Researcher: The target is a family IA HAD hydrolase from Erysipelotrichales.

Target sequence: MKSLQNYKAIFFDMDGVLVDSERIYLQALQEYLYLHNIEEKQENLLKYIGKSLEVISRGLLKEYSISETLEECMQKQIALYDTLFYKEGNIYAMPFVKEVLIKLKEHDKKIAVVSSSSLKGIQLTLSQIGLTHFFDEIISTEMVKRGKPFGDVYQFAAKKFHLNIADCLVIEDSPAGIHAAKEARMEVIAYKGASVIQETKEADEEIYSFEELLKQL

Starting minibinder: NRRRIKRIFFLMREILKNLMKRAGRDSDKDVEDSFEEAMKLLREIEETGDRELLDRFEEAAQRFMDKVGDRFENSDSFSLILFLLKLIRNR

Folding the sequences together gives this model.
Amino acid sequence: MKSLQNYKAIFFDMDGVLVDSERIYLQALQEYLYLHNIEEKQENLLKYIGKSLEVISRGLLKEYSISETLEECMQKQIALYDTLFYKEGNIYAMPFVKEVLIKLKEHDKKIAVVSSSSLKGIQLTLSQIGLTHFFDEIISTEMVKRGKPFGDVYQFAAKKFHLNIADCLVIEDSPAGIHAAKEARMEVIAYKGASVIQETKEADEEIYSFEELLKQL
Amino acid sequence: NRRRIKRIFFLMREILKNLMKRAGRDSDKDVEDSFEEAMKLLREIEETGDRELLDRFEEAAQRFMDKVGDRFENSDSFSLILFLLKLIRNR
Repeated sequence: MKSLQNYKAIFFDMDGVLVDSERIYLQALQEYLYLHNIEEKQENLLKYIGKSLEVISRGLLKEYSISETLEECMQKQIALYDTLFYKEGNIYAMPFVKEVLIKLKEHDKKIAVVSSSSLKGIQLTLSQIGLTHFFDEIISTEMVKRGKPFGDVYQFAAKKFHLNIADCLVIEDSPAGIHAAKEARMEVIAYKGASVIQETKEADEEIYSFEELLKQL
Repeated sequence: NRRRIKRIFFLMREILKNLMKRAGRDSDKDVEDSFEEAMKLLREIEETGDRELLDRFEEAAQRFMDKVGDRFENSDSFSLILFLLKLIRNR
């Protein structure tokens, strides 16, 4: 992998990279159970992280014998997550990521966020954590035919900047996002500093703190 | 119990506050008035325990969410409020 200084563009995933949204998902799961008179520890809910809302909802209803429909459970989890995510002071930028973004701008690098969240969701999240102004482009998988783990969204990002894939670096935290970067033939750094650590063996390098990138700049 | 009831009121307030925040700072007076009415009723219910105000709160919350429009897919948020009200009503 090249030195960080040799890339012309850096593409950041949002969830698990810029913001610790998995922590909020765990909070929403706990809250849902608490509303059904079940006190559960977050560590016992880690098995649901990375799964679809439907899989999670079926699992909760079965494991805890909750007499709601699947649709009712899914609706409540969506609403709880949104409520907790946008509660004032409950989310913040990952440690040192702002400092990395500042340094990248000082070196005239192009910066994009590339996320599976909706465009509006990305914009609201970046506003909430105070990072919107760093990004030259905000890219959602809604803008392409196939989301992660397909490479479409990262290829789209490179085209937006008129850059060769060899000039682009991806920062991701998830197997699907890392695979998307590799399918686009880009170099990818796995960020392993989020509250929930996922499998990252396909990545070209791993970091546990954005402070490690600051040392390269 | 008492802790769970406090949590339910907390959640209802947060749902309404987040929707008001997303409606924007240039929202019209009708949106702001309906929000304040719902919040006032919620506070009054929590302070007095007056269960007859629950129906008025539900109506006020519905009016507020209707005025915010479909931008937020308010059906999920309102469904959660109805569930939380059901938990209070079933005490």

Modeller: All structures and binding outcomes here are computed predictions, not measurements.

Researcher: What does F10L+L84D do to the starting binder?

Modeller: It is predicted to be very damaging. In the parent, binder F10 rests against target K87, and binder L84 against target L35. The variant has no reliable pose, but putting a charged aspartate beside that leucine is plausibly costly.

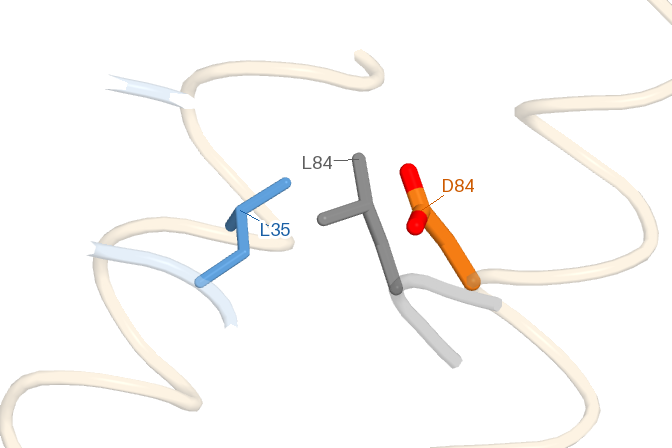
Binder swap L84D beside target L35, with the old side chain gray, the new one orange and target residues blue. These views use one predicted model apiece and draw its polar contacts as dashes; the discussion ignores those that don't recur across predictions.

Researcher: How about R4H+N18Q?

Modeller: Predicted binding is sharply reduced. Binder R4 hydrogen-bonds to target N37 and the backbone of L35, while binder N18 lies against target Y86. Histidine may lack arginine's reach, though the variant's placement is too uncertain to tell.

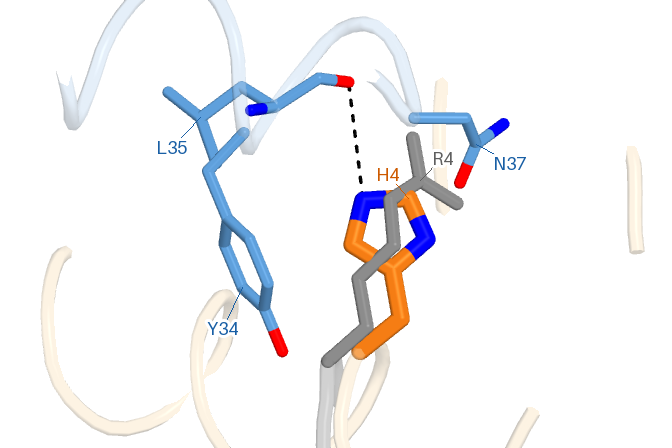
Binder swap R4H with target Y34, L35 and N37.

Researcher: And R22K+F83W?

Modeller: The modelled interaction gets stronger, so this becomes the parent. Binder K22 keeps arginine's contact with target Y86 and adds a salt bridge to D82. On binder helix 4, W83 retains target L35, H36 and K76, and its larger ring also reaches Y32. Either gain could outweigh the salt bridge lost between binder R3 and target E39.

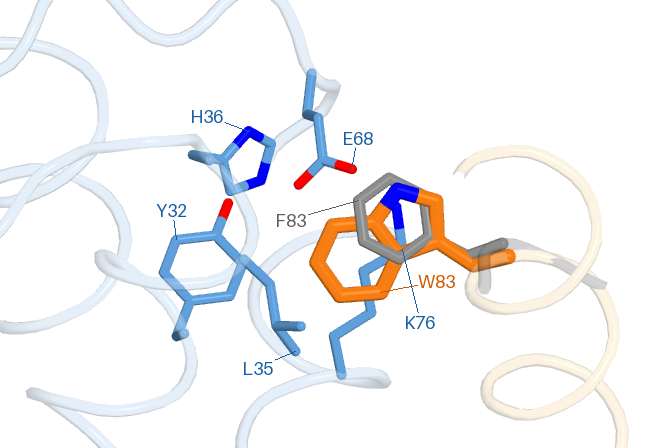
Binder swap F83W with target Y32, L35, H36, E68 and K76.

Researcher: What happens with I15Q+K21Y?

Modeller: The predicted effect is negative, and the parent stays. Binder Q15 replaces a nonpolar contact with target T83 by a hydrogen bond. Binder Y21 meets target L124 but gives up lysine's hydrogen bonds to Q128 and the Y86 backbone. The new bond at 15 may not repay the cost of taking glutamine out of water.

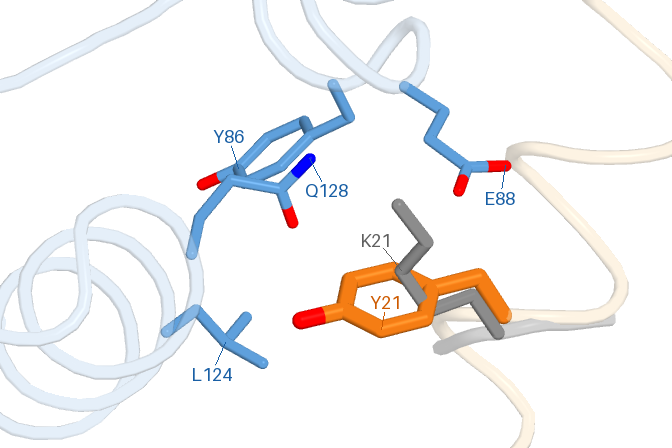
Binder swap K21Y with target Y86, E88, L124 and Q128.

Researcher: What about R4M+L42I+S77L?

Modeller: These are predicted to stabilize the complex, and all three carry forward. Binder M4 trades arginine's hydrogen bonds for a fit along target Y34, L35 and N37. Binder L77 settles against target A79, which serine only grazed, while position 42 stays off the interface. Added nonpolar contact may explain the gain. Elsewhere, binder R3 regains target E39 and binder R91 hydrogen-bonds to target N37, although binder K22 and W83 slip off target Y86 and Y32, respectively.

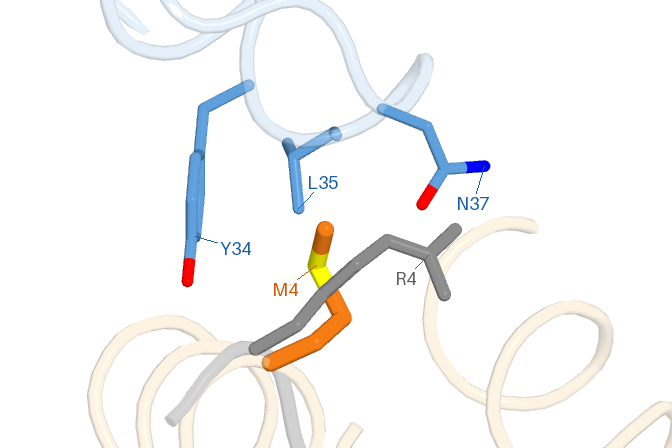
Binder swap R4M with target Y34, L35 and N37.

Researcher: How does I8E+E14W fare?

Modeller: The modelled interaction gets much weaker, with no dependable pose. In the parent, binder I8 brushes target L35 and binder E14 lies along target K87. A charge near the leucine or a bulky ring near the lysine could be responsible.

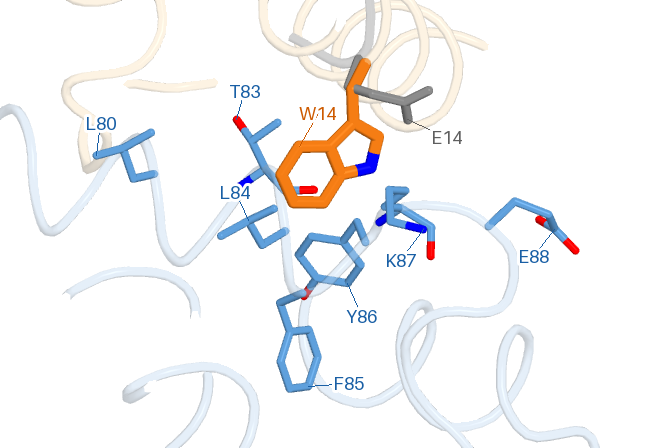
Binder swap E14W, overlaid on the parent's pose, with target L80 and T83 through E88.

Researcher: What do you get for K21L+R63K+N74G?

Modeller: Predicted binding is improved, making this the parent. Binder L21 gives up lysine's hydrogen bonds and nestles against target Y86 and L124, nonpolar partners that suit leucine. Binder N18 gains a hydrogen bond to the target D82 backbone, while binder L11 loses target L80. Positions 63 and 74 make no lasting target contact, but glycine could help by letting its loop bend.

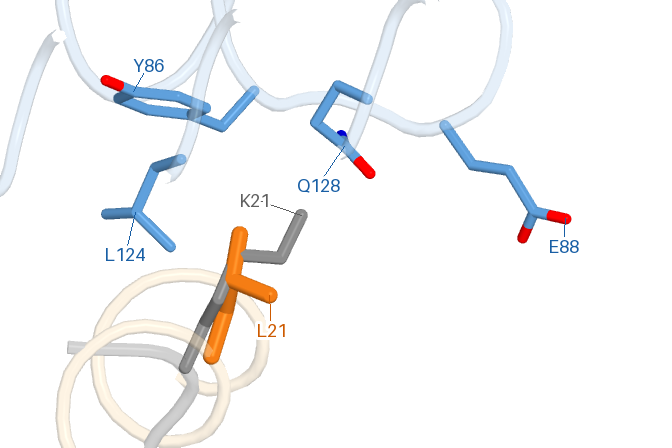
Binder swap K21L with target Y86, E88, L124 and Q128.

Researcher: And L19V+D50S?

Modeller: The pair is predicted to be advantageous and joins the parent. Neither position holds on to the target before or after, so their own contacts don't explain it. However, binder F72 now meets target Y86 and G121, and binder E73 hydrogen-bonds to target S118. A subtle shift in the binder's fold may bring that loop closer.

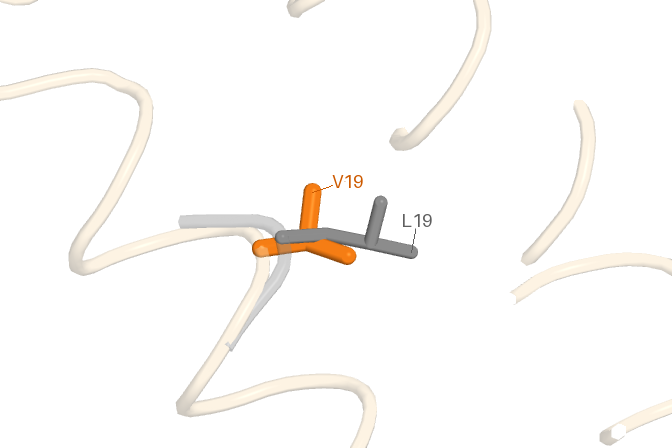
Binder swap L19V, with no target residue near enough to draw.

Researcher: What follows from E73Q+W83F?

Modeller: The predicted effect is strongly negative. Binder E73 sits against target S117 and S118, hydrogen-bonding to the latter, whereas Q73 disengages. Binder F83 misses target Y32, which tryptophan reaches in this parent. Binder F72 also leaves target Y86 and K120, and binder N18 loses its bond to the target D82 backbone. Glutamate's charge may anchor the loop, but either swap could contribute.

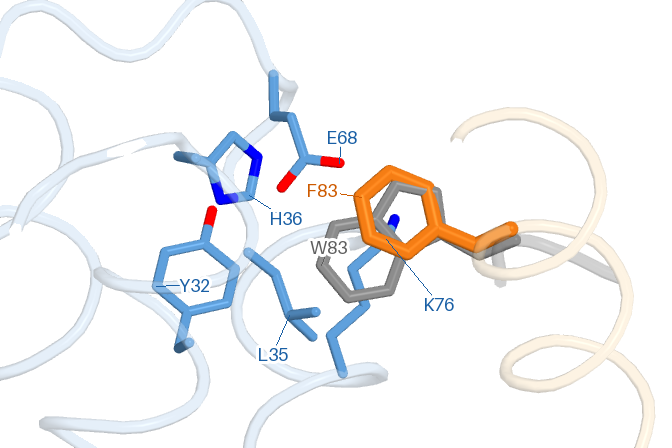
Binder swap W83F with target Y32, L35, H36, E68 and K76.

Researcher: How about L11R+L77Q+R91Q?

Modeller: They are predicted to destabilize the complex severely. In the parent, binder L11 touches target E31 and L35, binder L77 covers target A79 and D82, and binder R91 hydrogen-bonds to target N37. No trustworthy pose emerges, but replacing two interface leucines with polar side chains is a likely cause.

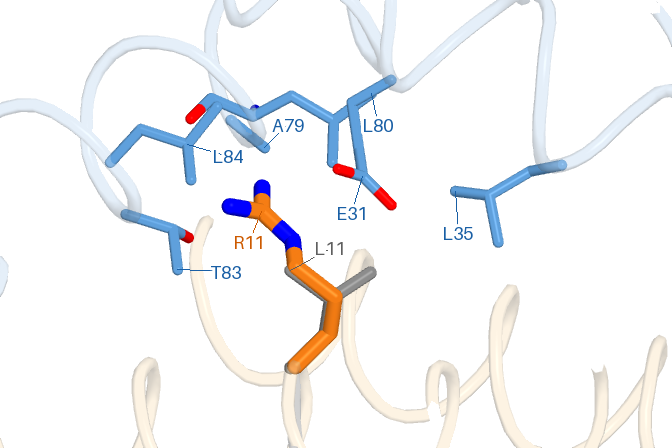
Binder swap L11R, overlaid on the parent's pose, with target E31, L35, A79, L80, T83 and L84.

Researcher: What does R3K+N18K do?

Modeller: Predicted binding is greatly reduced. Binder position 3 only skims the target with either residue. Binder K18 keeps target Y86 and the D82 backbone bond, and turns asparagine's other hydrogen bond to D82 into a salt bridge. Yet binder K22 and F72 both lose target Y86, and F72 also loses K120. The longer lysine may crowd its neighbours, so an extra salt bridge need not help.

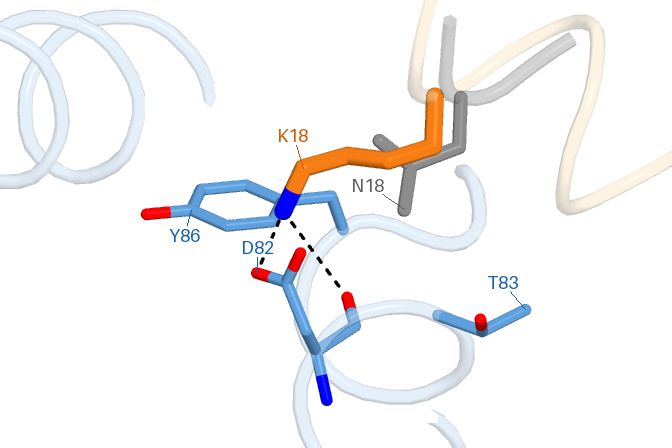
Binder swap N18K with target D82, T83 and Y86.

Researcher: And K22E+L84M?

Modeller: That design is predicted to be highly damaging. Binder E22 loses lysine's salt bridge to target D82 and its contact with Y86, and hardly reaches L124. Repulsion from D82 is plausible. Binder N18 also shifts its hydrogen bonding from target D82 to the T83 backbone, and binder L21 leaves target Y86. Binder M84 only grazes target L35, where leucine sat firmly, although binder I8 moves in.

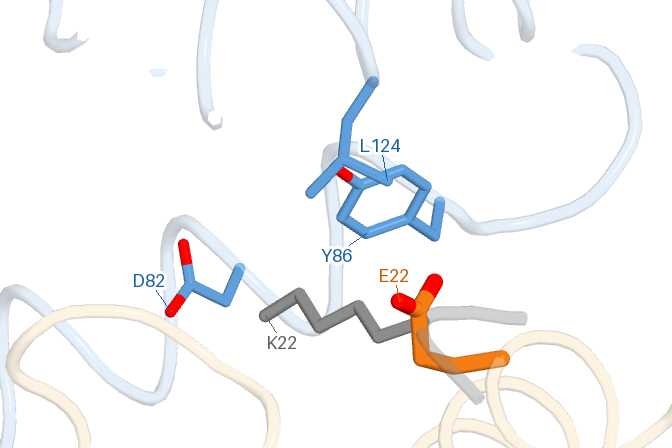
Binder swap K22E with target D82, Y86 and L124.

Researcher: What happens with E14L+L21R?

Modeller: The modelled interaction gets far weaker. Binder L14 keeps target K87 and adds T83, but has no charge to complement the lysine. Binder R21 exchanges leucine's nonpolar contact with target Y86 for hydrogen bonds to its backbone and Q128. Binder N18 again moves from target D82 to T83, and binder F72 loses target G121. The new contacts apparently fail to offset those losses.

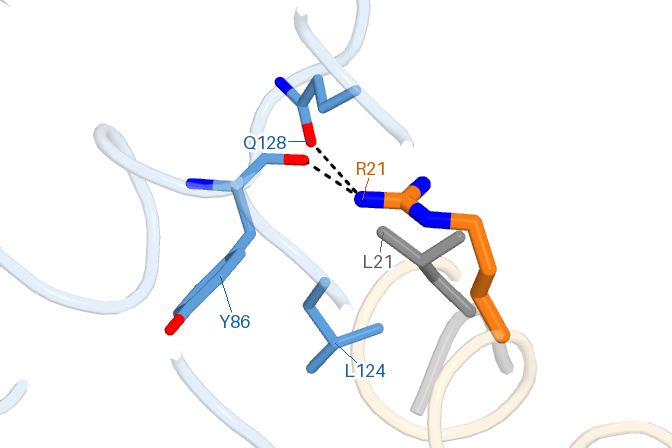
Binder swap L21R with target Y86, L124 and Q128.

Researcher: How does M4Y+L11E fare?

Modeller: Predicted binding is heavily reduced, and the pose is uncertain. In the parent, binder M4 fits along target Y34, L35 and N37, and binder L11 against target E31 and L35. Tyrosine may be too rigid, and glutamate could repel E31. With arginine at 11 also appearing in a much weaker prediction, the site may disfavor either charge.

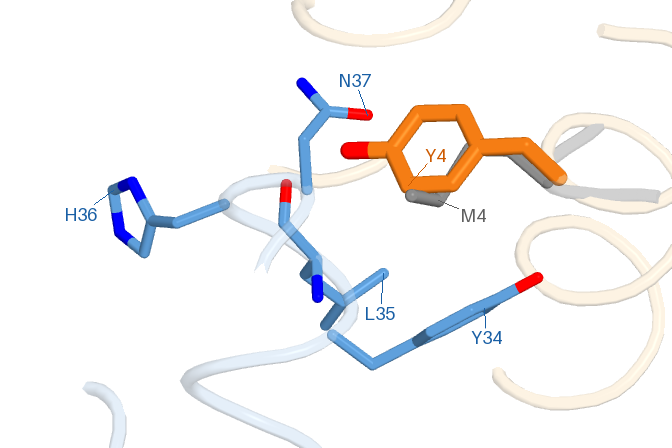
Binder swap M4Y, overlaid on the parent's pose, with target Y34, L35, H36 and N37.

Researcher: What about R3Y+F10Y+L87A?

Modeller: These are predicted to destabilize the complex markedly, leaving no credible pose. In the parent, binder R3 skims target Y34 and E39, binder F10 meets target K87, and binder L87 touches target L35. Alanine would likely leave a gap beside L35, though either tyrosine might also hurt.

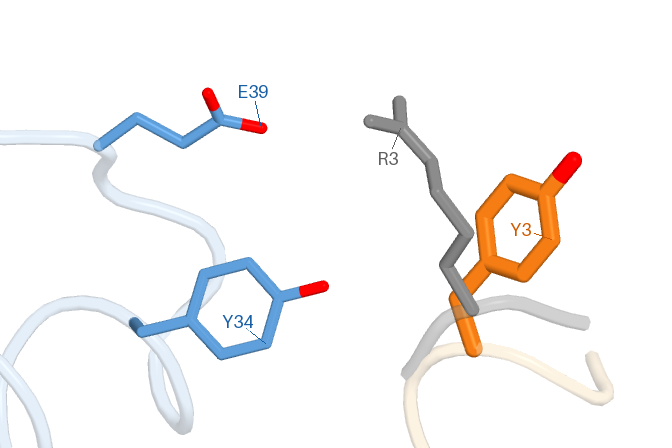
Binder swap R3Y, overlaid on the parent's pose, with target Y34 and E39.

Researcher: Which design is best overall?

Modeller: The parent carrying R4M+L19V+K21L+R22K+L42I+D50S+R63K+N74G+S77L+F83W. Its predicted binding is greatly improved over the start, and its interface is modelled with confidence.

Its sequence: NRRMIKRIFFLMREILKNVMLKAGRDSDKDVEDSFEEAMKLIREIEETGSRELLDRFEEAAQKFMDKVGDRFEGSDLFSLILWLLKLIRNR

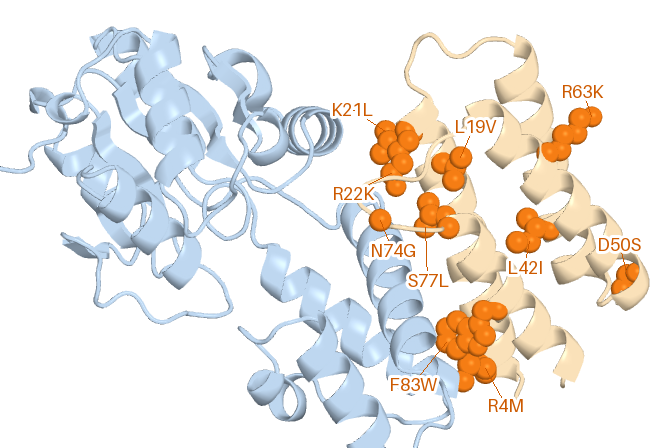
The whole final complex, with the target pale blue, the binder pale orange and side chains that differ from the start as orange spheres.

Researcher: So what does this target want from a binder?

Modeller: The swaps came in groups, so individual preferences are inferences. The predictions favor nonpolar cover around target L35 from binder M4, L11, L84 and L87, with the large W83 ring also reaching target Y32, H36 and K76. Binder L77 and L80 cover target A79, and binder I15 covers target T83. At the edges, binder R7 pairs with target E31, and binder F10 and E14 lie against target K87.

Around target Y86, they favor leucine at binder position 21 and an aromatic at 72. Target D82 suits small hydrogen-bonding partners, binder N18 and S75, plus a positive charge at binder position 22. Binder E73 holds the loop against target S118.

The predictions argue against charges at binder positions 8, 11 and 84, an acid at 22, longer side chains at 18, smaller ones at 83 and 87, and trading nonpolar contacts at 15 or 21 for hydrogen bonds.